Target, UPF0102 protein HY074_12455 from a Deltaproteobacteria bacterium: MEKKPDLKPGPSTRERGLAAELLVRRHLVAGGFAFIESNFYWKGGELDLIFLDQAGVLVFVEVRSAADDSAWLRYTVSGAKQRRLINTALRYRMIRDFARRLPYRFDMAWVEGTRVEHWKNVLMT

Starting design, an 82-residue minibinder: MSADDRAYLRILEDGRRDLREVIAELERARREGLSFPEVRERLGMGAVVVDPFEPPEPIDQRIRQLERAVANYERMIERVLA

Co-folded model of the target and the binder:
């Protein structure tokens, strides 16, 4: 019998993603951002983290990590992903009245272990 | 005040509170003589990619930056309440 007991599996992809998002949230709040909400979903698109920056700009932050199967694309956003992010953000701004008139941008946060890289303005809008 | 204004106000007030908590932790760390990298670990802020040719940010500089952010949130709160 070579089968190991399955008593304590490691964290799932979802659990690792939530941990990375929490680390990014703490990092950005400590840098002066106000957290609004996470995981806004609309029609197959998702916004990971949503903040105001120190000047009141609405910031949509995409979280990427080395543990994510998509880590191979850490510095790129495919055309299809970019379109989904933009469309979901436009819907967000229509649904949240406070957001409709705010300036906005897209940032990316890369997580590796406990390290956070924050990349501002990663989409051409 | 509309429901959307109340939701936005809550976001601003929570942000201000969180920033004030970070400032308080930084002030404690300053009294203890900690460097900013030591504080970053203590606060669970995560490491950032650091330019090795740039000195670490002093705690006082971060506190002033956060105090300016609090002031900005105060002005935004006042605009909502006006």
């Amino acid at each position: 019998m070579e089968k190991k007991p399955d008593l304590k599996p490691g964290p799932s992809t979802r659990e690792r993603g939530l941990a990375a998002e929490l680390l990014v949230r703490r990092h950005l709040v400590a840098g002066g951002f106000a957290f609004i909400e996470s995981n806004f979903y609309w029609k197959g698109g998702e916004l990971d983290l949503i903040f105001l920056d120190q000047a009141g700009v609405l910031v949509f932050v995409e979280v990427r990590s080395a543990a994510d199967d998509s880590a191979w694309l850490r510095y790129t956003v495919s055309g299809a992903k970019q379109r989904r992010l933009i469309n979901t953000a436009l819907r967000y701004r229509m649904i949240r009245d406070f957001a409709r008139r705010l300036p906005y941008r897209f940032d990316m946060a890369w997580v590796e272990g406990t390290r956070v890289e924050h990349w501002k303005n990663v989409l051409m809008t | 005040m509309s429901a959307d204004d109340r939701a936005y106000l809550r976001i601003l007030e929570d942000g201000r509170r969180d920033l004030r908590e970070v400032i308080a932790e930084l002030e404690r760390a300053r009294r203890e003589g900690l460097s900013f990298p030591e504080v970053r670990e203590r606060l669970g802020m995560g490491a950032v990619v650091v330019d090795p040719f740039e000195p670490p940010e002093p705690i006082d500089q971060r506190i002033r930056q956060l105090e300016r952010a609090v002031a900005n949130y105060e002005r935004m709160i006042e605009r909502v309440l006006a």

The site on the target spans a helix bearing Arg26, His27 and Ala30, strand and loop residues including Ala34, Ile36 and Leu52 to Gly56, and a second helix bearing Asp97 and Phe98. All structures and binding effects here are computed, not measured. Each design is built on and compared with the reference, the best design so far. Changed residues belong to the binder, and their contact partners to the target.

The first design changes Met45 to Tyr and Val48 to Asp, in a loop where they rest on Ala30 and His27 respectively. With both introduced, predicted affinity rises sharply, and this design becomes the reference. Tyr45 still covers Ala30 and adds a backbone hydrogen bond to His27, while Asp48 only grazes His27 and Val116. The loop may be better anchored, though neither change is tested alone.

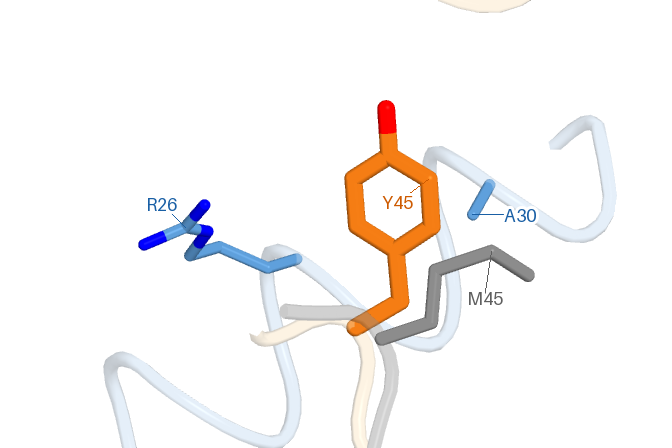
Met45 to Tyr beside target Arg26 and Ala30, with the old side chain gray, the new one orange and target residues blue. Throughout, dashed lines are the polar contacts of just the one model drawn; the text follows the consensus of the predictions, so the two can differ.

Changing Arg30 to Leu, in helix 1 where the arginine has no steady partner, leaves the predicted hold much looser. The leucine finds no partner either, and binder Met76 loses target Ala55. The contacts do not explain so large a loss.

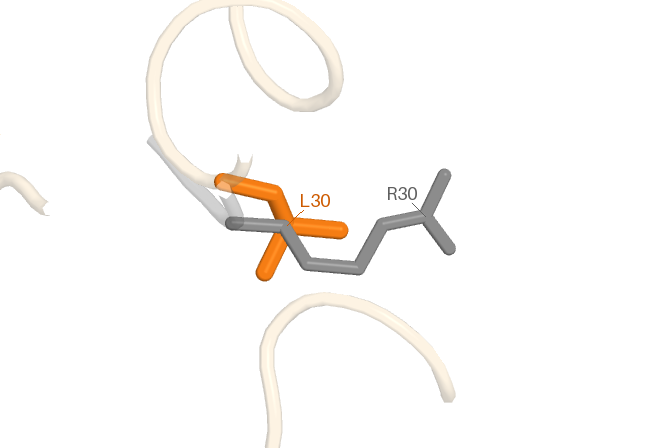
Arg30 to Leu, with no target residue near enough to draw.

The next design combines Asp4 to Met, Gly44 to Trp, Asp48 to Tyr and Asn72 to His. Asp4 touches Asp97 and Phe98, Gly44 skims Leu23 and Arg26, Asp48 skims His27 and Val116, and Asn72 hydrogen bonds to the Gln54 backbone. Predicted binding suffers badly. No reliable pose emerges, so the cause cannot be assigned.

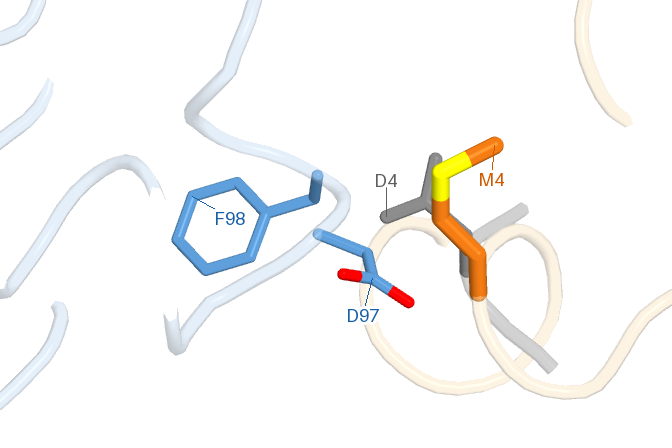
Asp4 to Met beside target Asp97 and Phe98.

Ile11 to Phe replaces a helix 1 residue nestled against Ile36, Leu52 and Phe98, and Leu43 to Ile a helix 2 residue whose backbone bonds to Arg26. With these introduced, computed affinity falls steeply, and the binder cannot be placed with confidence. Crowding by the ring or a β-branched residue unsettling the helix could contribute.

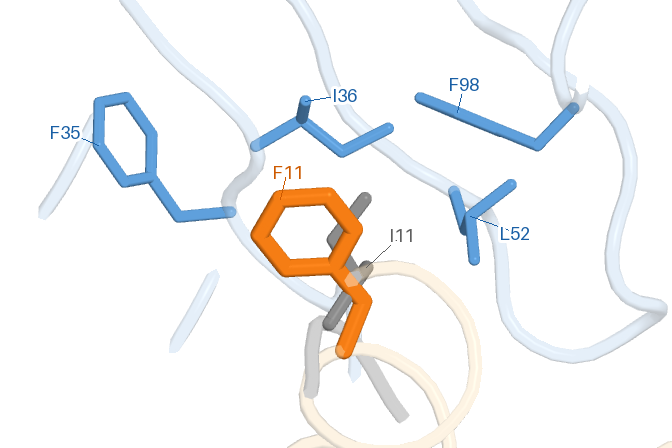
Ile11 to Phe among target Phe35, Ile36, Leu52 and Phe98.

Ala69 to Leu, where helix 3 lies against Gln54, leaves the modelled hold far looser. Leu69 still meets Gln54, but binder Tyr73 loses its hydrogen bonds to the Leu52 and Asp53 backbone, and Tyr45 its bond to His27. The larger side chain probably props the helix away from the target.

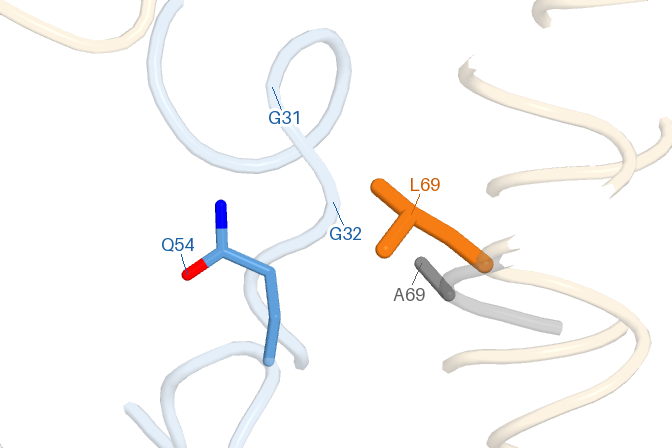
Ala69 to Leu near target Gly31, Gly32 and Gln54.

Another design joins Ala3 to Glu, Val22 to Ala, Asp48 to Arg and Met76 to Leu. Ala3 has no steady partner, Val22 touches Ala30, Asp48 brushes His27 and Val116, and Met76 covers Ala55 and Gly56. Predicted binding suffers greatly. The pose is too uncertain to implicate any one change.

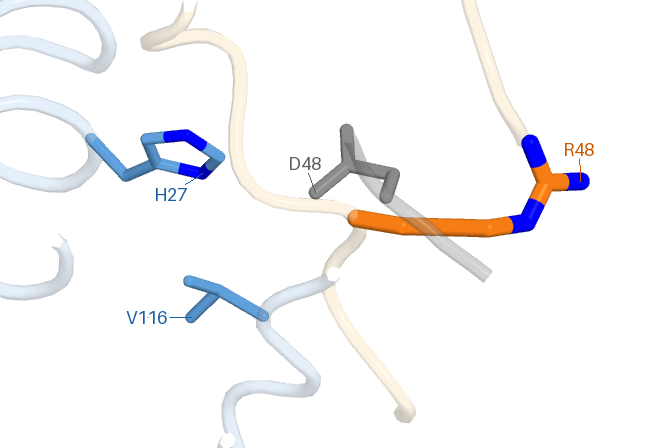
Asp48 to Arg near target His27 and Val116.

Tyr45 to Glu and Asp48 to Asn revisit the loop, where Tyr45 engages His27 and Ala30 and Asp48 makes only glancing contact. With this pair introduced, expected affinity drops sharply. Glu45 has no lasting contact, Asn48 just reaches Thr114, and binder Ala47 loses its backbone bond to Thr114. A charged side chain is likely a poor substitute for a ring over Ala30.

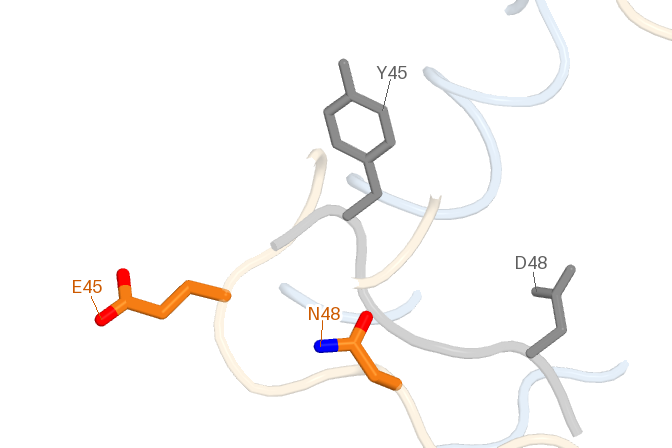
Tyr45 to Glu and Asp48 to Asn, with the old binder laid onto the new pose and no target residue in range.

Tyr73 in helix 3 packs against Ala34 and Gln54 and hydrogen bonds to the backbone of Gly32, Ala34, Leu52 and Asp53. Changing it to Phe leaves the predicted hold tighter, and this design becomes the reference. Phe73 gives up those bonds but adds packing against Leu52, while binder Asn72 and Met76 gain contacts with Gln54. The hydroxyl's bonds may not have repaid the cost of burying it.

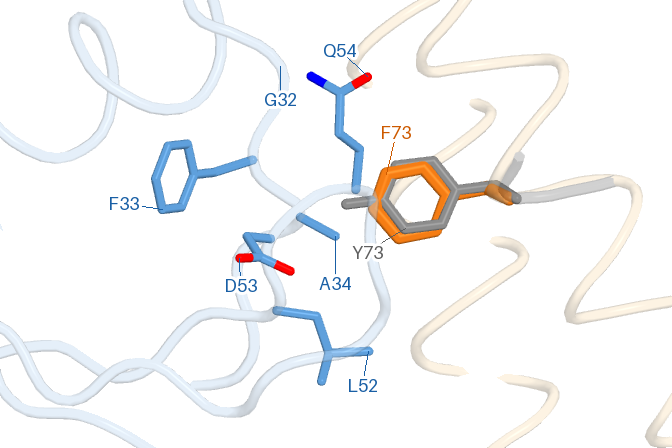
Tyr73 to Phe amid target Gly32 to Ala34 and Leu52 to Gln54.

For Gly44 to Tyr, at a loop position whose backbone bonds to Arg26, modelled binding suffers heavily. Tyr44 lies on His27 and Ala30, but the pose shifts. Despite some new contacts, binder Arg40 loses His27, Leu19 loses Val29 and Tyr8 loses Leu102. The original arrangement seems to lack room for a ring here.

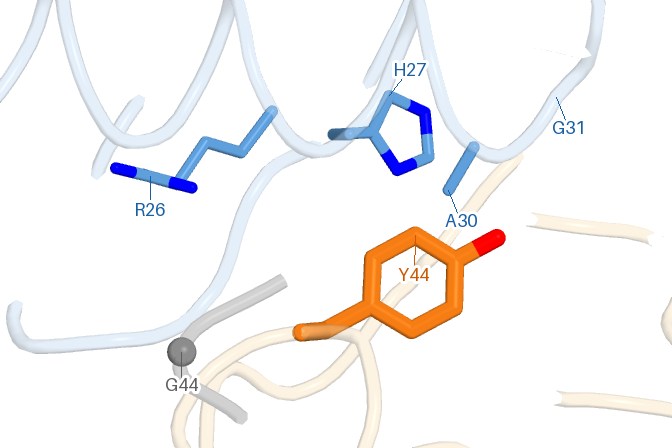
Gly44 to Tyr beside target Arg26, His27, Ala30 and Gly31.

Leu12 to Ile alters a helix 1 residue that brushes Leu52, and Leu66 to Tyr a helix 3 residue that skims Val29 to Gly32. With both introduced, predicted affinity falls markedly. Ile12 behaves much as before, while Tyr66 bonds to the Gly31 backbone and packs on Gly31 and Gln54. Binder Asp4 and Tyr8 lose Phe98 and Leu102 respectively, so the added bulk may tilt helix 1 away.

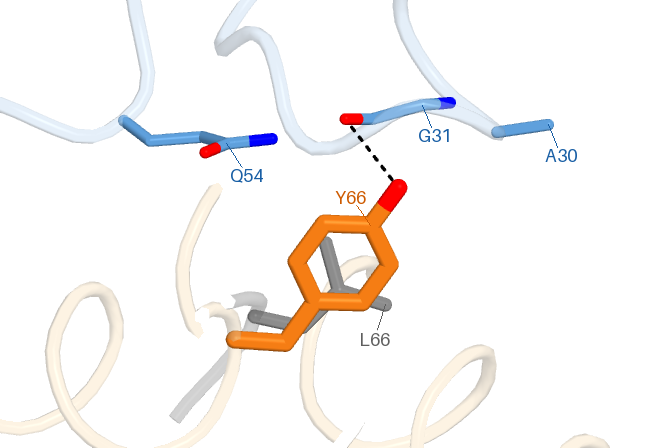
Leu66 to Tyr near target Ala30, Gly31 and Gln54, with the old binder laid onto the new pose.

The next set is Ile11 to Thr, Gly46 to Arg, Ala47 to Tyr and Ala69 to Thr. Ile11 touches Ile36 and Phe98, the Gly46 backbone bonds to His27, the Ala47 backbone pairs with Thr114 and Val116, and Ala69 meets Gln54. The changes leave the computed hold much looser, with no dependable pose. Enlarged loop residues and polarity at a hydrophobic patch are both plausible causes.

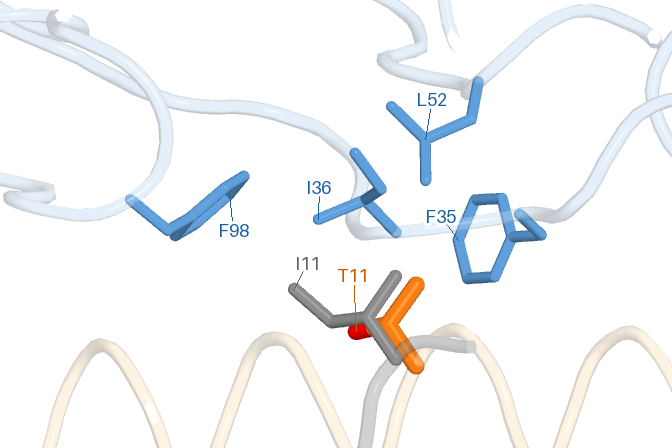
Ile11 to Thr among target Phe35, Ile36, Leu52 and Phe98.

Asp18 to Glu lengthens a helix 1 residue that grazes Val29, and Leu43 to Phe enlarges one bonded through its backbone to Arg26. Predicted binding is essentially unaffected, and the reference stays. Glu18 forms a salt bridge with Arg25 and packs on Val29, and Phe43 keeps the backbone bond. These gains may be offset as binder Asp4 loses Phe98 and Arg40 loses His27.

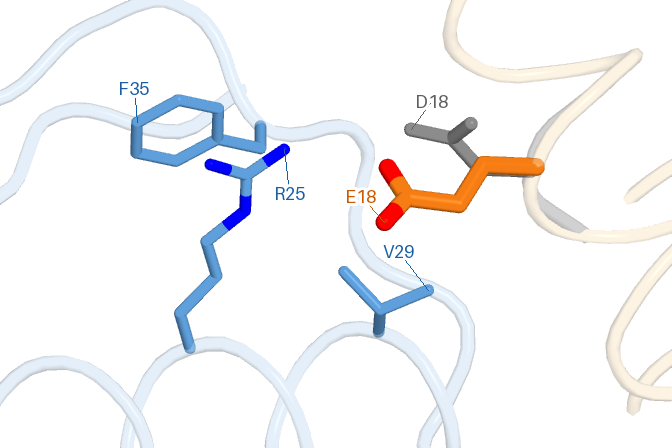
Asp18 to Glu near target Arg25, Val29 and Phe35.

Asp4 to Ser removes a charge close to the like-charged Asp97, and Asp48 to Val removes a hydrogen bond that the reference now makes to His27. With these introduced, expected affinity holds about steady, and neither is kept. Ser4 still bonds to the Phe98 backbone, but Val48 barely reaches His27, and binder Arg40 and Gly46 lose their bonds to it. Relieved repulsion may balance a looser loop.

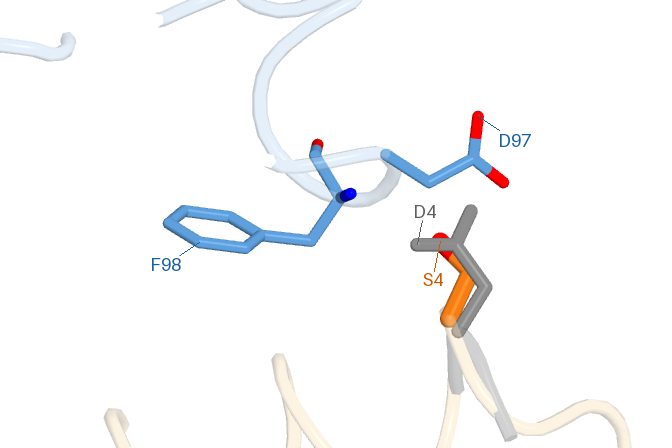
Asp4 to Ser beside target Asp97 and Phe98.

Tyr45 to Arg, replacing the residue that lies on Arg26 and Ala30 and bonds to His27, leaves the predicted hold far looser. Arg45 makes no stable contact, and helix 1 loses contacts with Val29 and Phe98. Since glutamate also disengages here, loss of ring packing is a likelier reason than the sign of the charge.

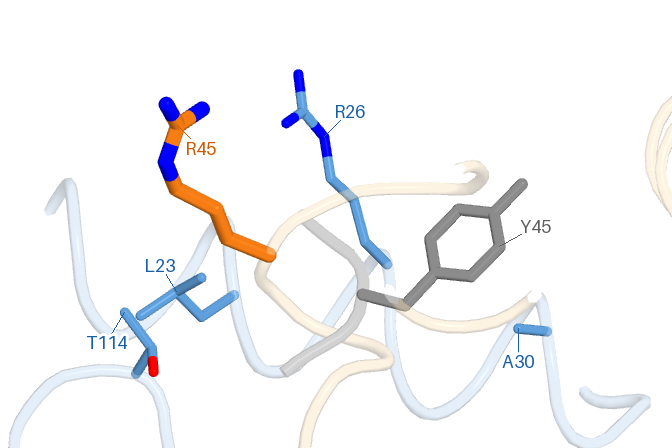
Tyr45 to Arg near target Leu23, Arg26, Ala30 and Thr114.

A further design combines Asp4 to Ala, Leu43 to Phe, Val50 to Pro and Asn72 to Ala. Asp4 touches Asp97 and Phe98, the Leu43 backbone bonds to Arg26, Val50 has no steady partner, and Asn72 bonds to Gln54. Modelled binding improves, and all four changes enter the reference. Ala4 meets Asp97 without repulsion, Phe43 keeps its bond, Pro50 reaches Arg115, Ala72 packs on Gln54, and binder Phe73 gains Asp53. Charge relief and a stiffer loop may both help, but neither is isolated.

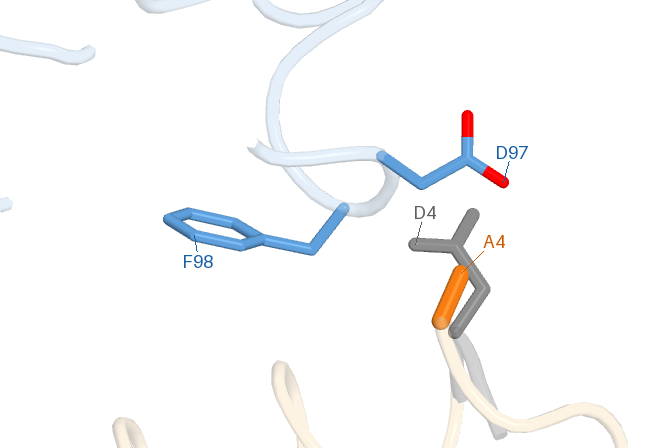
Asp4 to Ala beside target Asp97 and Phe98.

Tyr8 to Leu, Gly15 to Tyr, Arg40 to Phe and Arg62 to Leu are made together. Tyr8 packs against Leu52, Phe98 and Leu102, Gly15 skims Ala34, and the arginines bond to His27 and the Ala30 backbone respectively. With these introduced, computed affinity falls steeply, and no credible pose is found. Lost hydrogen bonds or crowding at position 15 could be responsible.

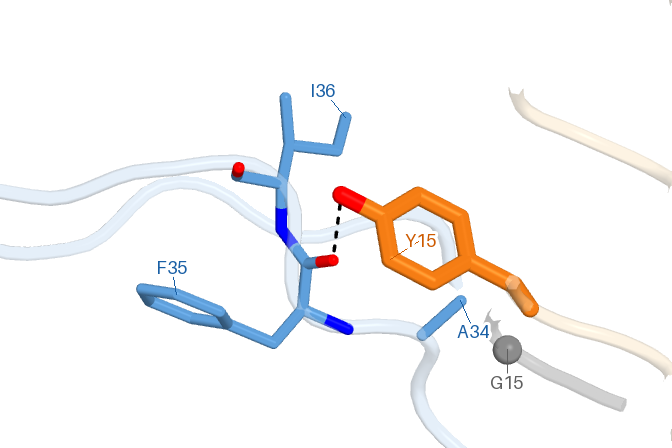
Gly15 to Tyr beside target Ala34, Phe35 and Ile36.

Leu19 to Lys, Val22 to Ala, Gly46 to Leu and Arg62 to Asn surround one target helix. Leu19 touches Val29 and Gly32, Val22 and Arg62 engage Ala30, and the Gly46 backbone bonds to His27. The set leaves the predicted hold much looser. Lys19 keeps its packing and bonds to the Phe33 backbone, but Ala22 and Asn62 lose contact, probably because they are shorter. Leu46 merely grazes Ala30, and binder Arg40, Gly44 and Tyr45 lose contacts with His27 or Arg26.

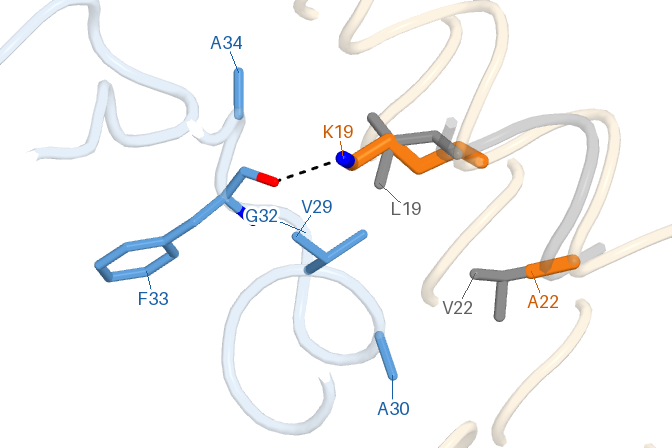
Leu19 to Lys and Val22 to Ala near target Val29, Ala30, Gly32, Phe33 and Ala34.

For Ile11 to Phe alone, at the contact with Ile36 and Phe98, predicted binding suffers severely. Phe11 keeps both partners, but binder Arg40 loses His27, Phe73 loses Asp53 and Met76 loses Ala55. The ring appears too large, displacing the rest of the binder.

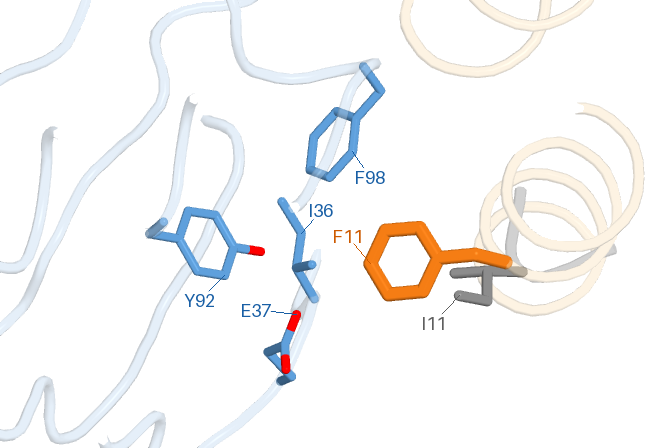
Ile11 to Phe near target Ile36, Glu37, Tyr92 and Phe98, with the old binder laid onto the new pose.

The best design overall carries Asp4 to Ala, Leu43 to Phe, Met45 to Tyr, Val48 to Asp, Val50 to Pro, Asn72 to Ala and Tyr73 to Phe. Its interface is confidently modelled, and it is predicted to bind far better than the start.

Final design: MSAADRAYLRILEDGRRDLREVIAELERARREGLSFPEVRERFGYGADVPDPFEPPEPIDQRIRQLERAVAAFERMIERVLA

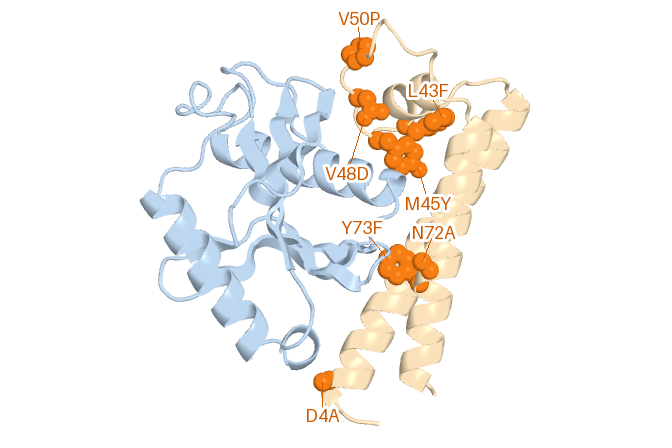
The final complex, with the target pale blue, the binder pale orange and side chains that differ from the start as orange spheres.

The predictions favor a binder that grips the target helix at Arg26, His27 and Ala30, using backbone hydrogen bonds from positions 43 to 46, glycine at 44 and a tyrosine ring at 45. Binder Val22, Arg40 and Arg62 support this grip, and the Ala47 backbone pairs with target Thr114 and Val116. Helix 1 supplies Tyr8 and a moderately sized aliphatic residue at 11 for the hydrophobic patch around target Ile36 and Phe98. Helix 3 does best with alanine at 69 and phenylalanine at 73 against target Ala34 and Leu52 to Gln54. An uncharged residue at 4, proline at 50 and alanine at 72 are favored only as part of a group. The predictions argue against charge at 45, added bulk at 11, 44, 69 and perhaps 66, and leucine in place of binder Arg30. New local contacts tend not to help when they cost contacts elsewhere.